A lysine stands out on this target's surface: its charged tip offers a hydrogen bond, while its long carbon stem gives nonpolar side chains somewhere to rest. The target is a CZB domain-containing protein from Maritimibacter, possibly a single domain of it, and the binder is a 66-residue minibinder. All structures and changes in binding described here are computed, and none is confirmed by measurement.

Target sequence: MSAIILAGQINAALDAHAKWKQRLNTAIERGHCDSSPSDIACDDKCAFGKWLHGDAMPQTVRDGVPYQVTKRLHAEFHKTAGQVATLVEAGDRVGARHVLTTEYAERSDKLSRALNKWRSELMMPA

Starting binder sequence: NSSKKRRQQISIIKKDALLQILVKRFARLVKKGSKKSKKLAKRTLRHIKRYLKNMAVFVDIEKGLQ

Folding the sequences together gives this model.
């Protein structure tokens, strides 16, 4: 898998995951999620998650620290998004907003920084 | 605290499969000892150093040290 293909997937992941905050804000405002909290918490149902867990990922990439850290941060991101969704469906709007602005925001920032760093490493000259 | 974080970074880094491959390549090139092999060894060492720096950044991001 070439560095260009890896970088393209990272760009798509950054774009897709940047929209999650607005998606969760909308769910809080409506008091209803468009997907179940357990589906939202899953890190293998989104396009990036399917790619990360997919058979096309080379072993040398799978064994590397950039991949391992990103995979864990992506899972943590979805876990906190699922926690927000759980609170929305329970009618706890205040709790949902608290998680969104604290634990979710922290995981979202870490994931974004890891994705940006991984893309930057892939684009560095040899 | 800084010392503990550095030891954690070293432990995670030592387990990295690509790093192990690069270190073995470096050792083989040094053992050969030719002028050409020594030049390739220096290039491999630069790659190892760059890779270690990048890995430390990922560990810091995950642990919240940035």
């Amino acid at each position: 898998m070439s560095a260009i293909i890896l970088a393209g997937q990272i760009n798509a992941a950054l774009d897709a995951h940047a929209k999650w905050k607005q998606r969760l804000n909308t769910a809080i405002e409506r008091g209803h999620c468009d997907s179940s909290p357990s589906d939202i918490a899953c890190d293998d149902k989104c396009a990036f998650g399917k790619w990360l867990h997919g058979d096309a990922m080379p072993q040398t990439v799978r064994d590397g620290v950039p991949y391992q850290v990103t995979k864990r941060l992506h899972a943590e991101f979805h876990k906190t998004a699922g926690q927000v969704a759980t609170l929305v469906e329970a009618g706890d709007r205040v709790g949902a907003r608290h998680v969104l602005t604290t634990e979710y925001a922290e995981r979202s920032d870490k994931l974004s920084r890891a994705l940006n760093k991984w893309r930057s490493e892939l684009m560095m000259p040899a | 605290n800084s010392s503990k974080k550095r030891r954690q970074q070293i432990s995670i880094i030592k387990k990295d499969a690509l790093l192990q491959i690069l270190v073995k390549r470096f050792a083989r090139l040094v053992k050969k000892g030719s002028k050409k092999s020594k030049k390739l060894a220096k290039r491999t060492l630069r790659h190892i150093k760059r890779y270690l720096k990048n890995m430390a950044v990922f560990v810091d991001i995950e642990k919240g040290l940035q």

That lysine is the target's Lys117. At the start, the binder's third helix meets it with Asn54, Val57 and Phe58, while binder residues Asp16 and Ala17 lie against target Val65 and Asp63. Each trial makes one or two mutations in the parent sequence, meaning the best binder so far.

With phenylalanine in place of Ile61 and aspartate in place of Glu62, is binding tightened or loosened?

Loosened, by the look of the prediction. In the parent's third helix, Ile61 rests against target Lys110, Arg113 and Ala114, and Glu62 forms a salt bridge with target Arg72. The variant cannot be placed reliably. The ring may be too bulky or the aspartate too short, but their effects cannot be separated.

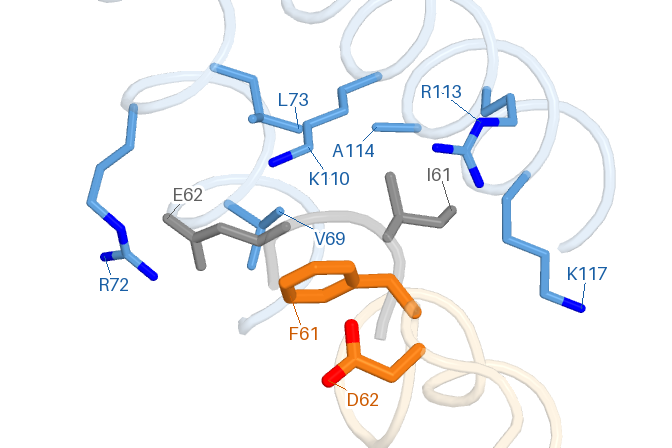
Phenylalanine in place of Ile61 and aspartate in place of Glu62, overlaid on the parent near target Arg72, Lys110 and Arg113, with old side chains gray, new ones orange and target residues blue. Only one of the repeated predictions is pictured each time, with dashes for its possible hydrogen bonds; some don't hold up in repeat predictions, and the text doesn't count them.

How does a variant with asparagine in place of Ile61 bind, compared with the parent sequence?

It is predicted to bind more weakly, and its position on the target is uncertain. A small polar amide is probably a poor substitute for isoleucine against target Ala114 and the stems of Lys110 and Arg113.

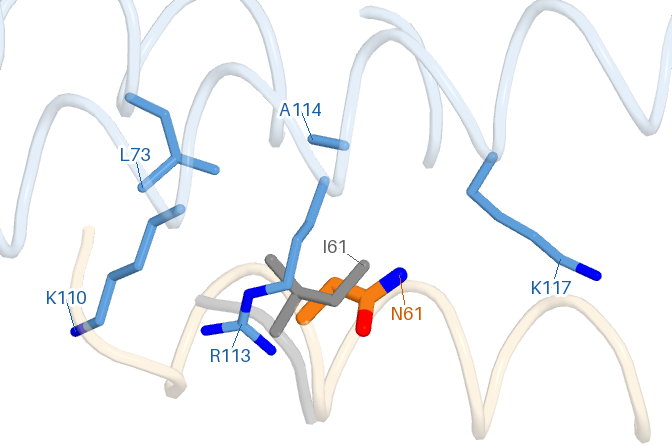
Asparagine in place of Ile61, overlaid near target Lys110, Arg113 and Ala114.

Does arginine in place of Glu62 improve complementarity at the interface?

No, modelled binding worsens. Glu62 touches target Val69 and pairs with Arg72, and its backbone accepts a hydrogen bond from target Lys110. No dependable structure emerges for the variant, but reversing the charge plausibly turns attraction into repulsion.

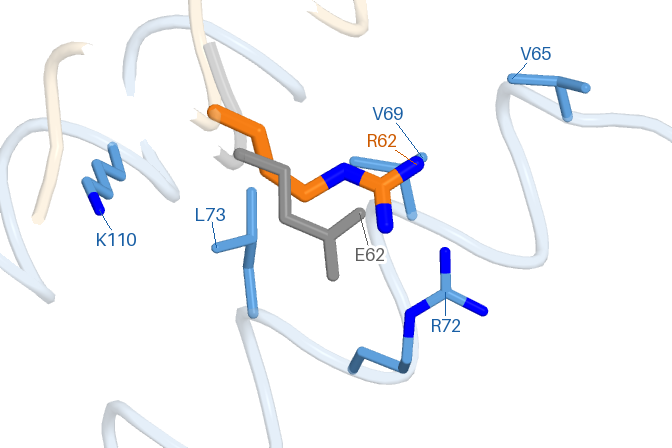
Arginine in place of Glu62, overlaid near target Val69, Arg72 and Lys110.

What is the verdict on glutamate in place of Asp16 with leucine in place of Gln66?

Detrimental, as computed. Both are loop residues: Asp16 hydrogen-bonds to the backbone of target Val65, and the terminal Gln66 to target Arg113. Glutamate may overreach, and leucine's side chain cannot form hydrogen bonds. The new arrangement is unresolved, and either mutation could be responsible.

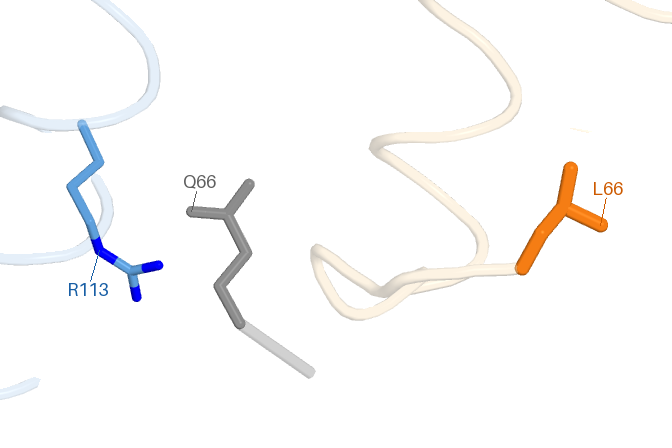
Leucine in place of Gln66, overlaid near target Arg113.

In brief, what is the expected effect of tyrosine in place of the binder's Gly64?

It is expected to diminish binding. This glycine, in the closing loop, only grazes target Lys110, and the variant has no trustworthy placement. The loop may need glycine's flexibility or lack room for a ring.

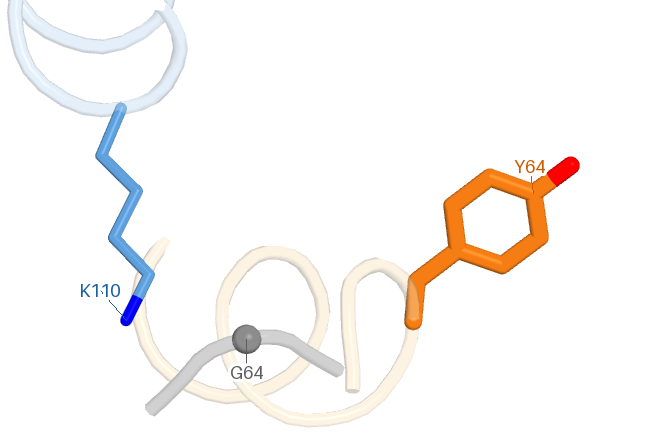
Tyrosine in place of binder Gly64, overlaid near target Lys110.

Would arginine in place of Tyr51 disrupt binding?

No, it greatly enhances predicted binding, and this variant becomes the parent sequence. From the third helix, tyrosine brushes target Gly64, Val65, Pro66 and Glu121; arginine makes similarly faint contact with Pro66 and Glu121. Elsewhere, binder Ala17 gains a backbone-to-backbone hydrogen bond with target Asp63. A positive charge near Glu121 may help, though such light contacts hardly explain so large a gain.

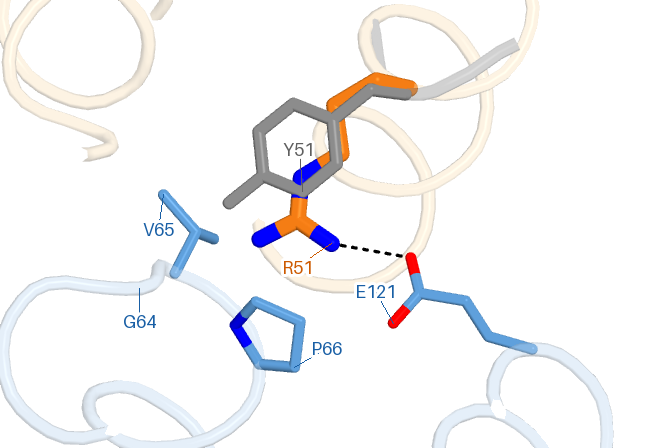
Arginine in place of Tyr51, with target Gly64, Val65, Pro66 and Glu121.

With arginine in place of Phe58, is binding tightened or loosened?

Much loosened, according to the prediction. Phe58 occupies the middle of the site, among target Val65, Pro66, Val69, Ala114, Lys117 and Trp118. The variant finds no convincing fit, probably because it brings a positive charge into a largely nonpolar patch beside a lysine.

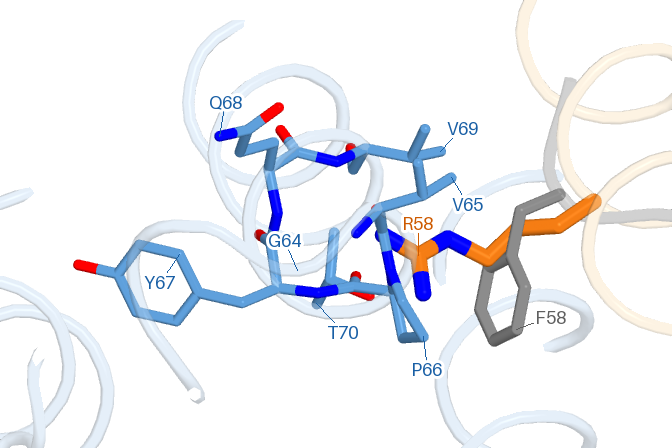
Arginine in place of Phe58, overlaid near target Val65, Pro66 and Val69.

How does a variant with leucine in place of Phe58 and aspartate in place of Leu65 compare with the parent sequence?

It is predicted to bind more tightly, and both mutations are carried forward. Leu58 keeps target Pro66, Val69, Ala114 and Lys117 but gives up Val65 and Trp118. Binder position 65, in the closing loop, has no lasting contact before or after. Binder Arg50 gains a hydrogen bond to the backbone of target Pro125, and binder Arg51 settles against target Glu121, which loses its hydrogen bond with binder Asn54. The smaller leucine may let the helix sit differently, but neither mutation can be credited alone.

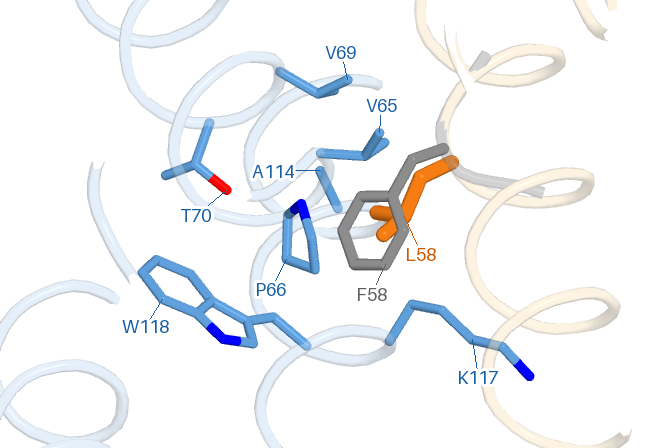
Leucine in place of Phe58, with target Pro66, Val69, Ala114, Lys117 and Trp118.

Does glutamate in place of Val57 improve complementarity?

No, computed binding is about unchanged, so valine stays. Glutamate keeps valine's contact with target Lys117 and adds a salt bridge to it. Binder Lys15, Asn54 and Met55 gain contacts with target Gln68, Glu121 and Pro66, respectively. However, binder Arg51 stops leaning on target Pro66 and Glu121, and binder Leu58 on target Val69. The gains and losses may cancel.

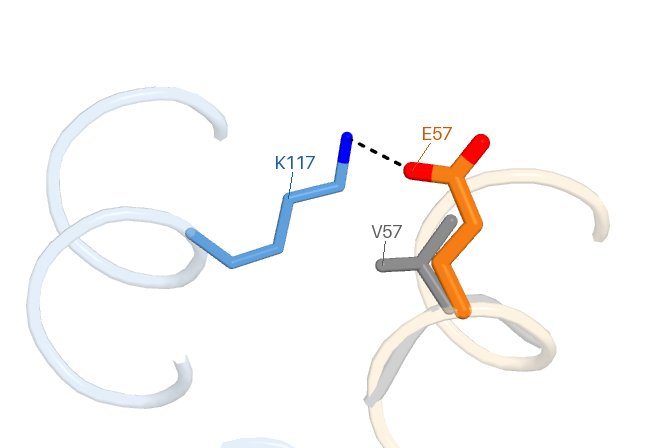
Glutamate in place of Val57, with target Lys117.

What is the verdict on methionine in place of Ala56?

Neutral in the prediction, and alanine is retained. Although this position lies in the third helix, neither side chain consistently reaches the target, which probably explains why the added length matters so little.

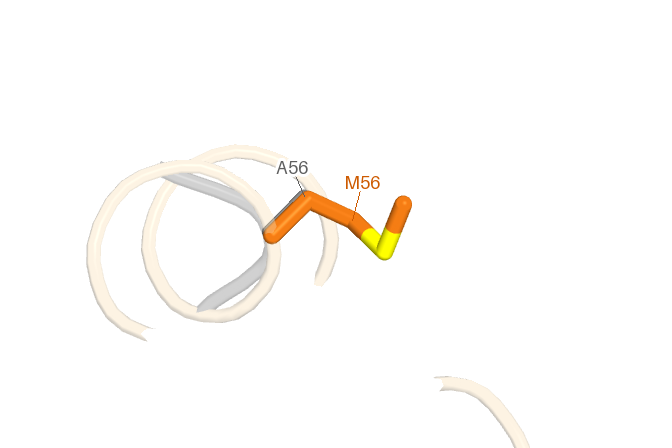
Methionine in place of Ala56, with no target residue near enough to draw.

Briefly, what should be expected from alanine in place of Asp16 with phenylalanine in place of Met55?

Binding is expected to fall sharply. Both original residues lie against target Val65, and Asp16 also hydrogen-bonds to its backbone. Alanine's side chain cannot supply that bond, and a rigid ring may crowd the valine. The variant's position is unclear, as is each mutation's share of the loss.

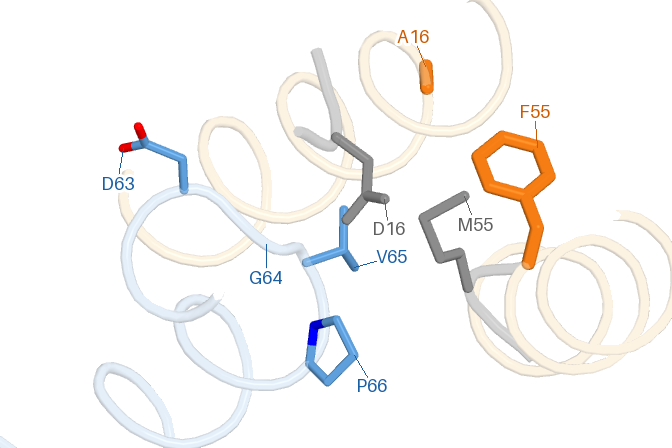
Alanine in place of Asp16 and phenylalanine in place of Met55, overlaid near target Asp63, Gly64, Val65 and Pro66.

Would alanine in place of Met55 disrupt binding?

No, it enhances modelled binding, and Ala55 joins the parent sequence. Alanine still touches target Val65, while binder Arg51 loses its close packing against target Glu121. These contacts do not explain the gain. Perhaps a small, helix-favoring residue is enough here and spares the cost of ordering a flexible methionine.

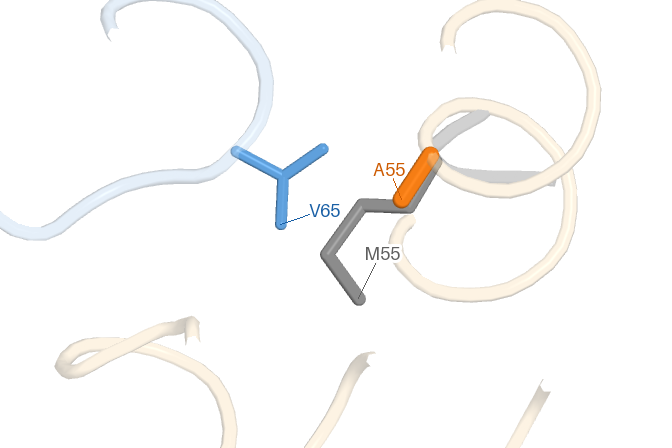
Alanine in place of Met55, with target Val65.

With histidine in place of Val59 and leucine in place of Ile61, is binding tightened or loosened?

Loosened considerably, as modelled. Val59 skims target Val65, whereas histidine makes no stable contact. Ile61 now rests on target Lys110 and Arg113; leucine shifts to Arg113 and Ala114, with a backbone hydrogen bond to Lys110. Binder Glu62 presses closer to target Arg72 but loses Leu73 and its own backbone bond to Lys110, and binder Asn54 loses its hydrogen bond to target Lys117. The helix may be seated less well, through either mutation or both.

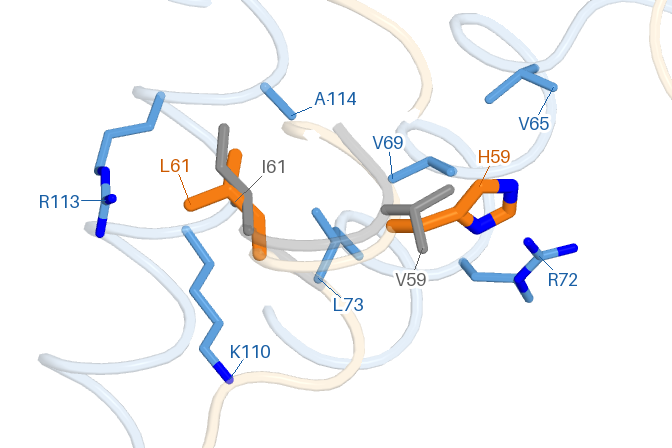
Leucine in place of Ile61 and histidine in place of Val59, with target Val65, Lys110, Arg113 and Ala114.

How does a variant with isoleucine in place of Val57 and valine in place of Leu58 compare with the parent sequence?

It is predicted to bind far more weakly, with no well-defined position on the target. Valine may be too short to span target Pro66, Val69 and Ala114 as Leu58 does. The larger isoleucine beside target Lys117 could also contribute.

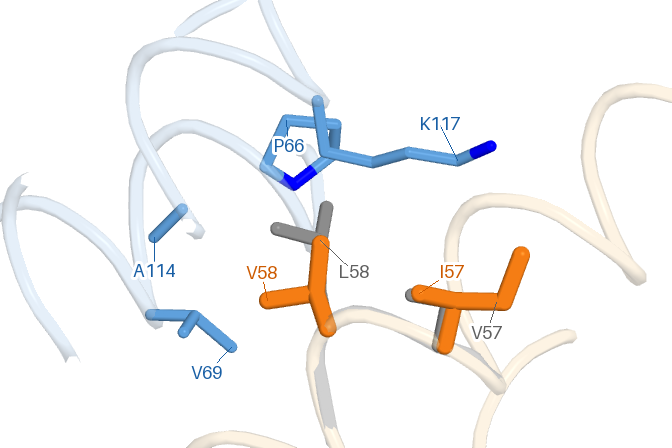
Valine in place of Leu58 and isoleucine in place of Val57, overlaid near target Pro66, Val69, Ala114 and Lys117.

Does glutamate in place of Ile61 improve complementarity?

No, predicted binding becomes far worse. Glutamate stays against target Arg113 and even forms a salt bridge with it, but loses isoleucine's contact with target Lys110. Together with the asparagine trial, this suggests that nonpolar shape matters more here than pairing charges.

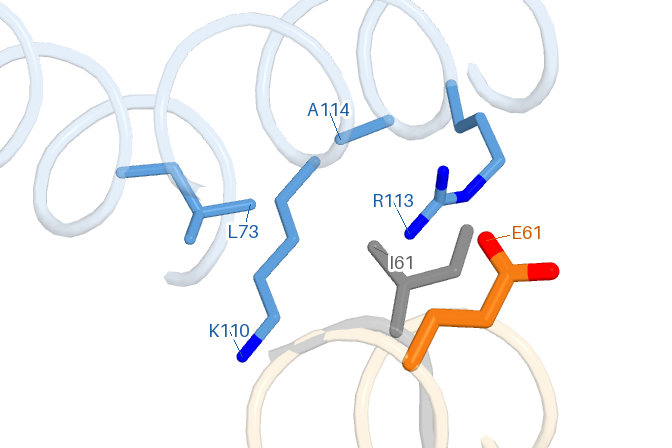
Glutamate in place of Ile61, with target Leu73, Lys110, Arg113 and Ala114.

What is the verdict on aspartate in place of Leu58?

Strongly detrimental in the calculation, which yields no reliable complex. Leucine covers target Pro66, Val69 and Ala114, where a short carboxylate would probably shed its water for little return. Arginine also fared badly at this position, so the patch seems to reject either charge.

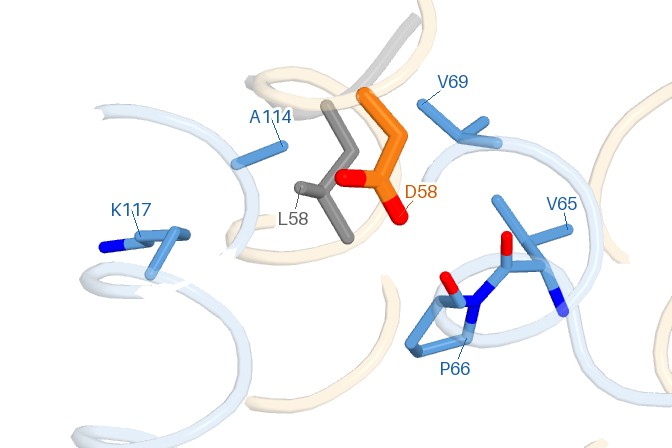
Aspartate in place of Leu58, overlaid near target Pro66, Val69, Ala114 and Lys117.

In short, what is expected of glutamate in place of Val57, now that the parent sequence carries Ala55?

It is expected to have essentially no effect, and it is not kept. As before, glutamate preserves the contact with target Lys117 and adds a salt bridge. This time binder Asn54 loses its hydrogen bond to that lysine, so one polar partner may simply replace another.

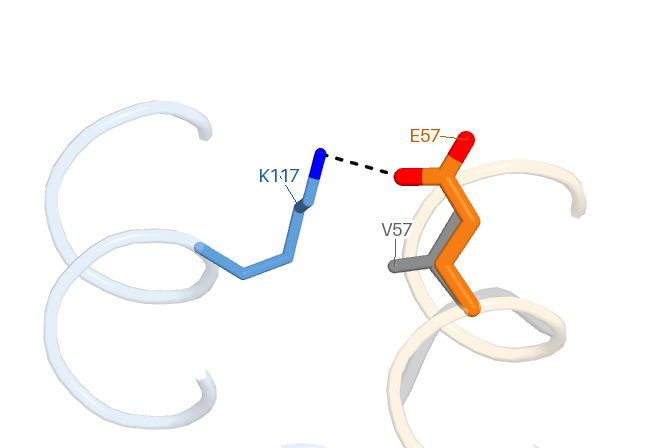
Glutamate in place of Val57, beside target Lys117.

Would asparagine in place of Asp16 disrupt binding?

Yes, predicted binding is severely disrupted. Despite its similar size, asparagine loses the hydrogen bond to the backbone of target Val65 and only brushes Asp63, Gly64 and Val65 there. Binder Ala17 also loses its backbone bond with target Asp63, and binder Arg51 its contact with target Pro66. The carboxylate, a stronger hydrogen bond acceptor, seems to anchor this loop.

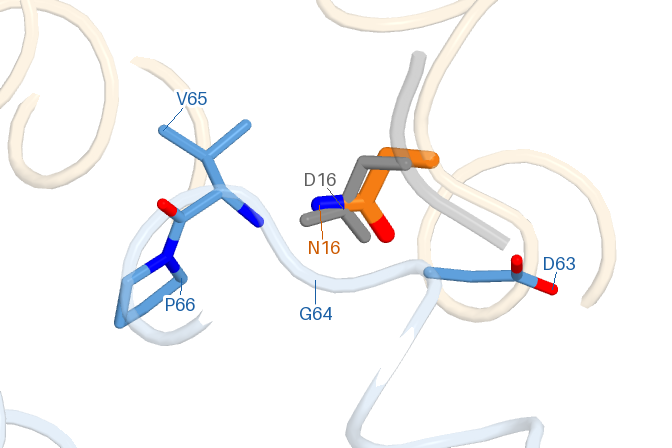
Asparagine in place of Asp16, with target Asp63, Gly64 and Val65.

The best design overall has arginine in place of Tyr51, alanine in place of Met55, leucine in place of Phe58 and aspartate in place of Leu65. It is predicted to bind far better than the starting binder, and its interface is modelled with confidence.

Final binder sequence: NSSKKRRQQISIIKKDALLQILVKRFARLVKKGSKKSKKLAKRTLRHIKRRLKNAAVLVDIEKGDQ

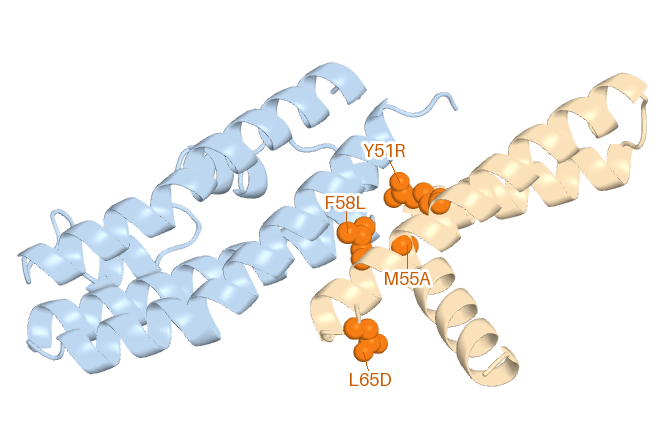
The whole final complex, with the target pale blue, the binder pale orange and side chains that differ from the start as orange spheres.

Against this target, the predictions favor a helix with a nonpolar center and polar anchors around it. Binder position 58 calls for a hydrophobic side chain such as leucine over target Pro66, Val69, Ala114 and Lys117. Position 61 suits isoleucine against target Lys110 and Arg113, and position 55 does better with alanine than methionine beside target Val65.

Around that center, they favor aspartate at binder position 16 for the backbone of target Val65, and glutamate at 62 for target Arg72. Arginine at 51 brings the largest predicted gain and, in the final model, forms a salt bridge with target Glu121. Binder Ala17, Arg50 and Asn54 add hydrogen bonds with target Asp63, Pro125 and Lys117, respectively.

The predictions argue against giving the binder a charge at 58, asparagine or glutamate at 61, arginine at 62, tyrosine at 64 or asparagine at 16. They also warn against chasing salt bridges at the expense of existing contacts: a new one brings no predicted benefit at 57 and accompanies a large predicted loss at 61.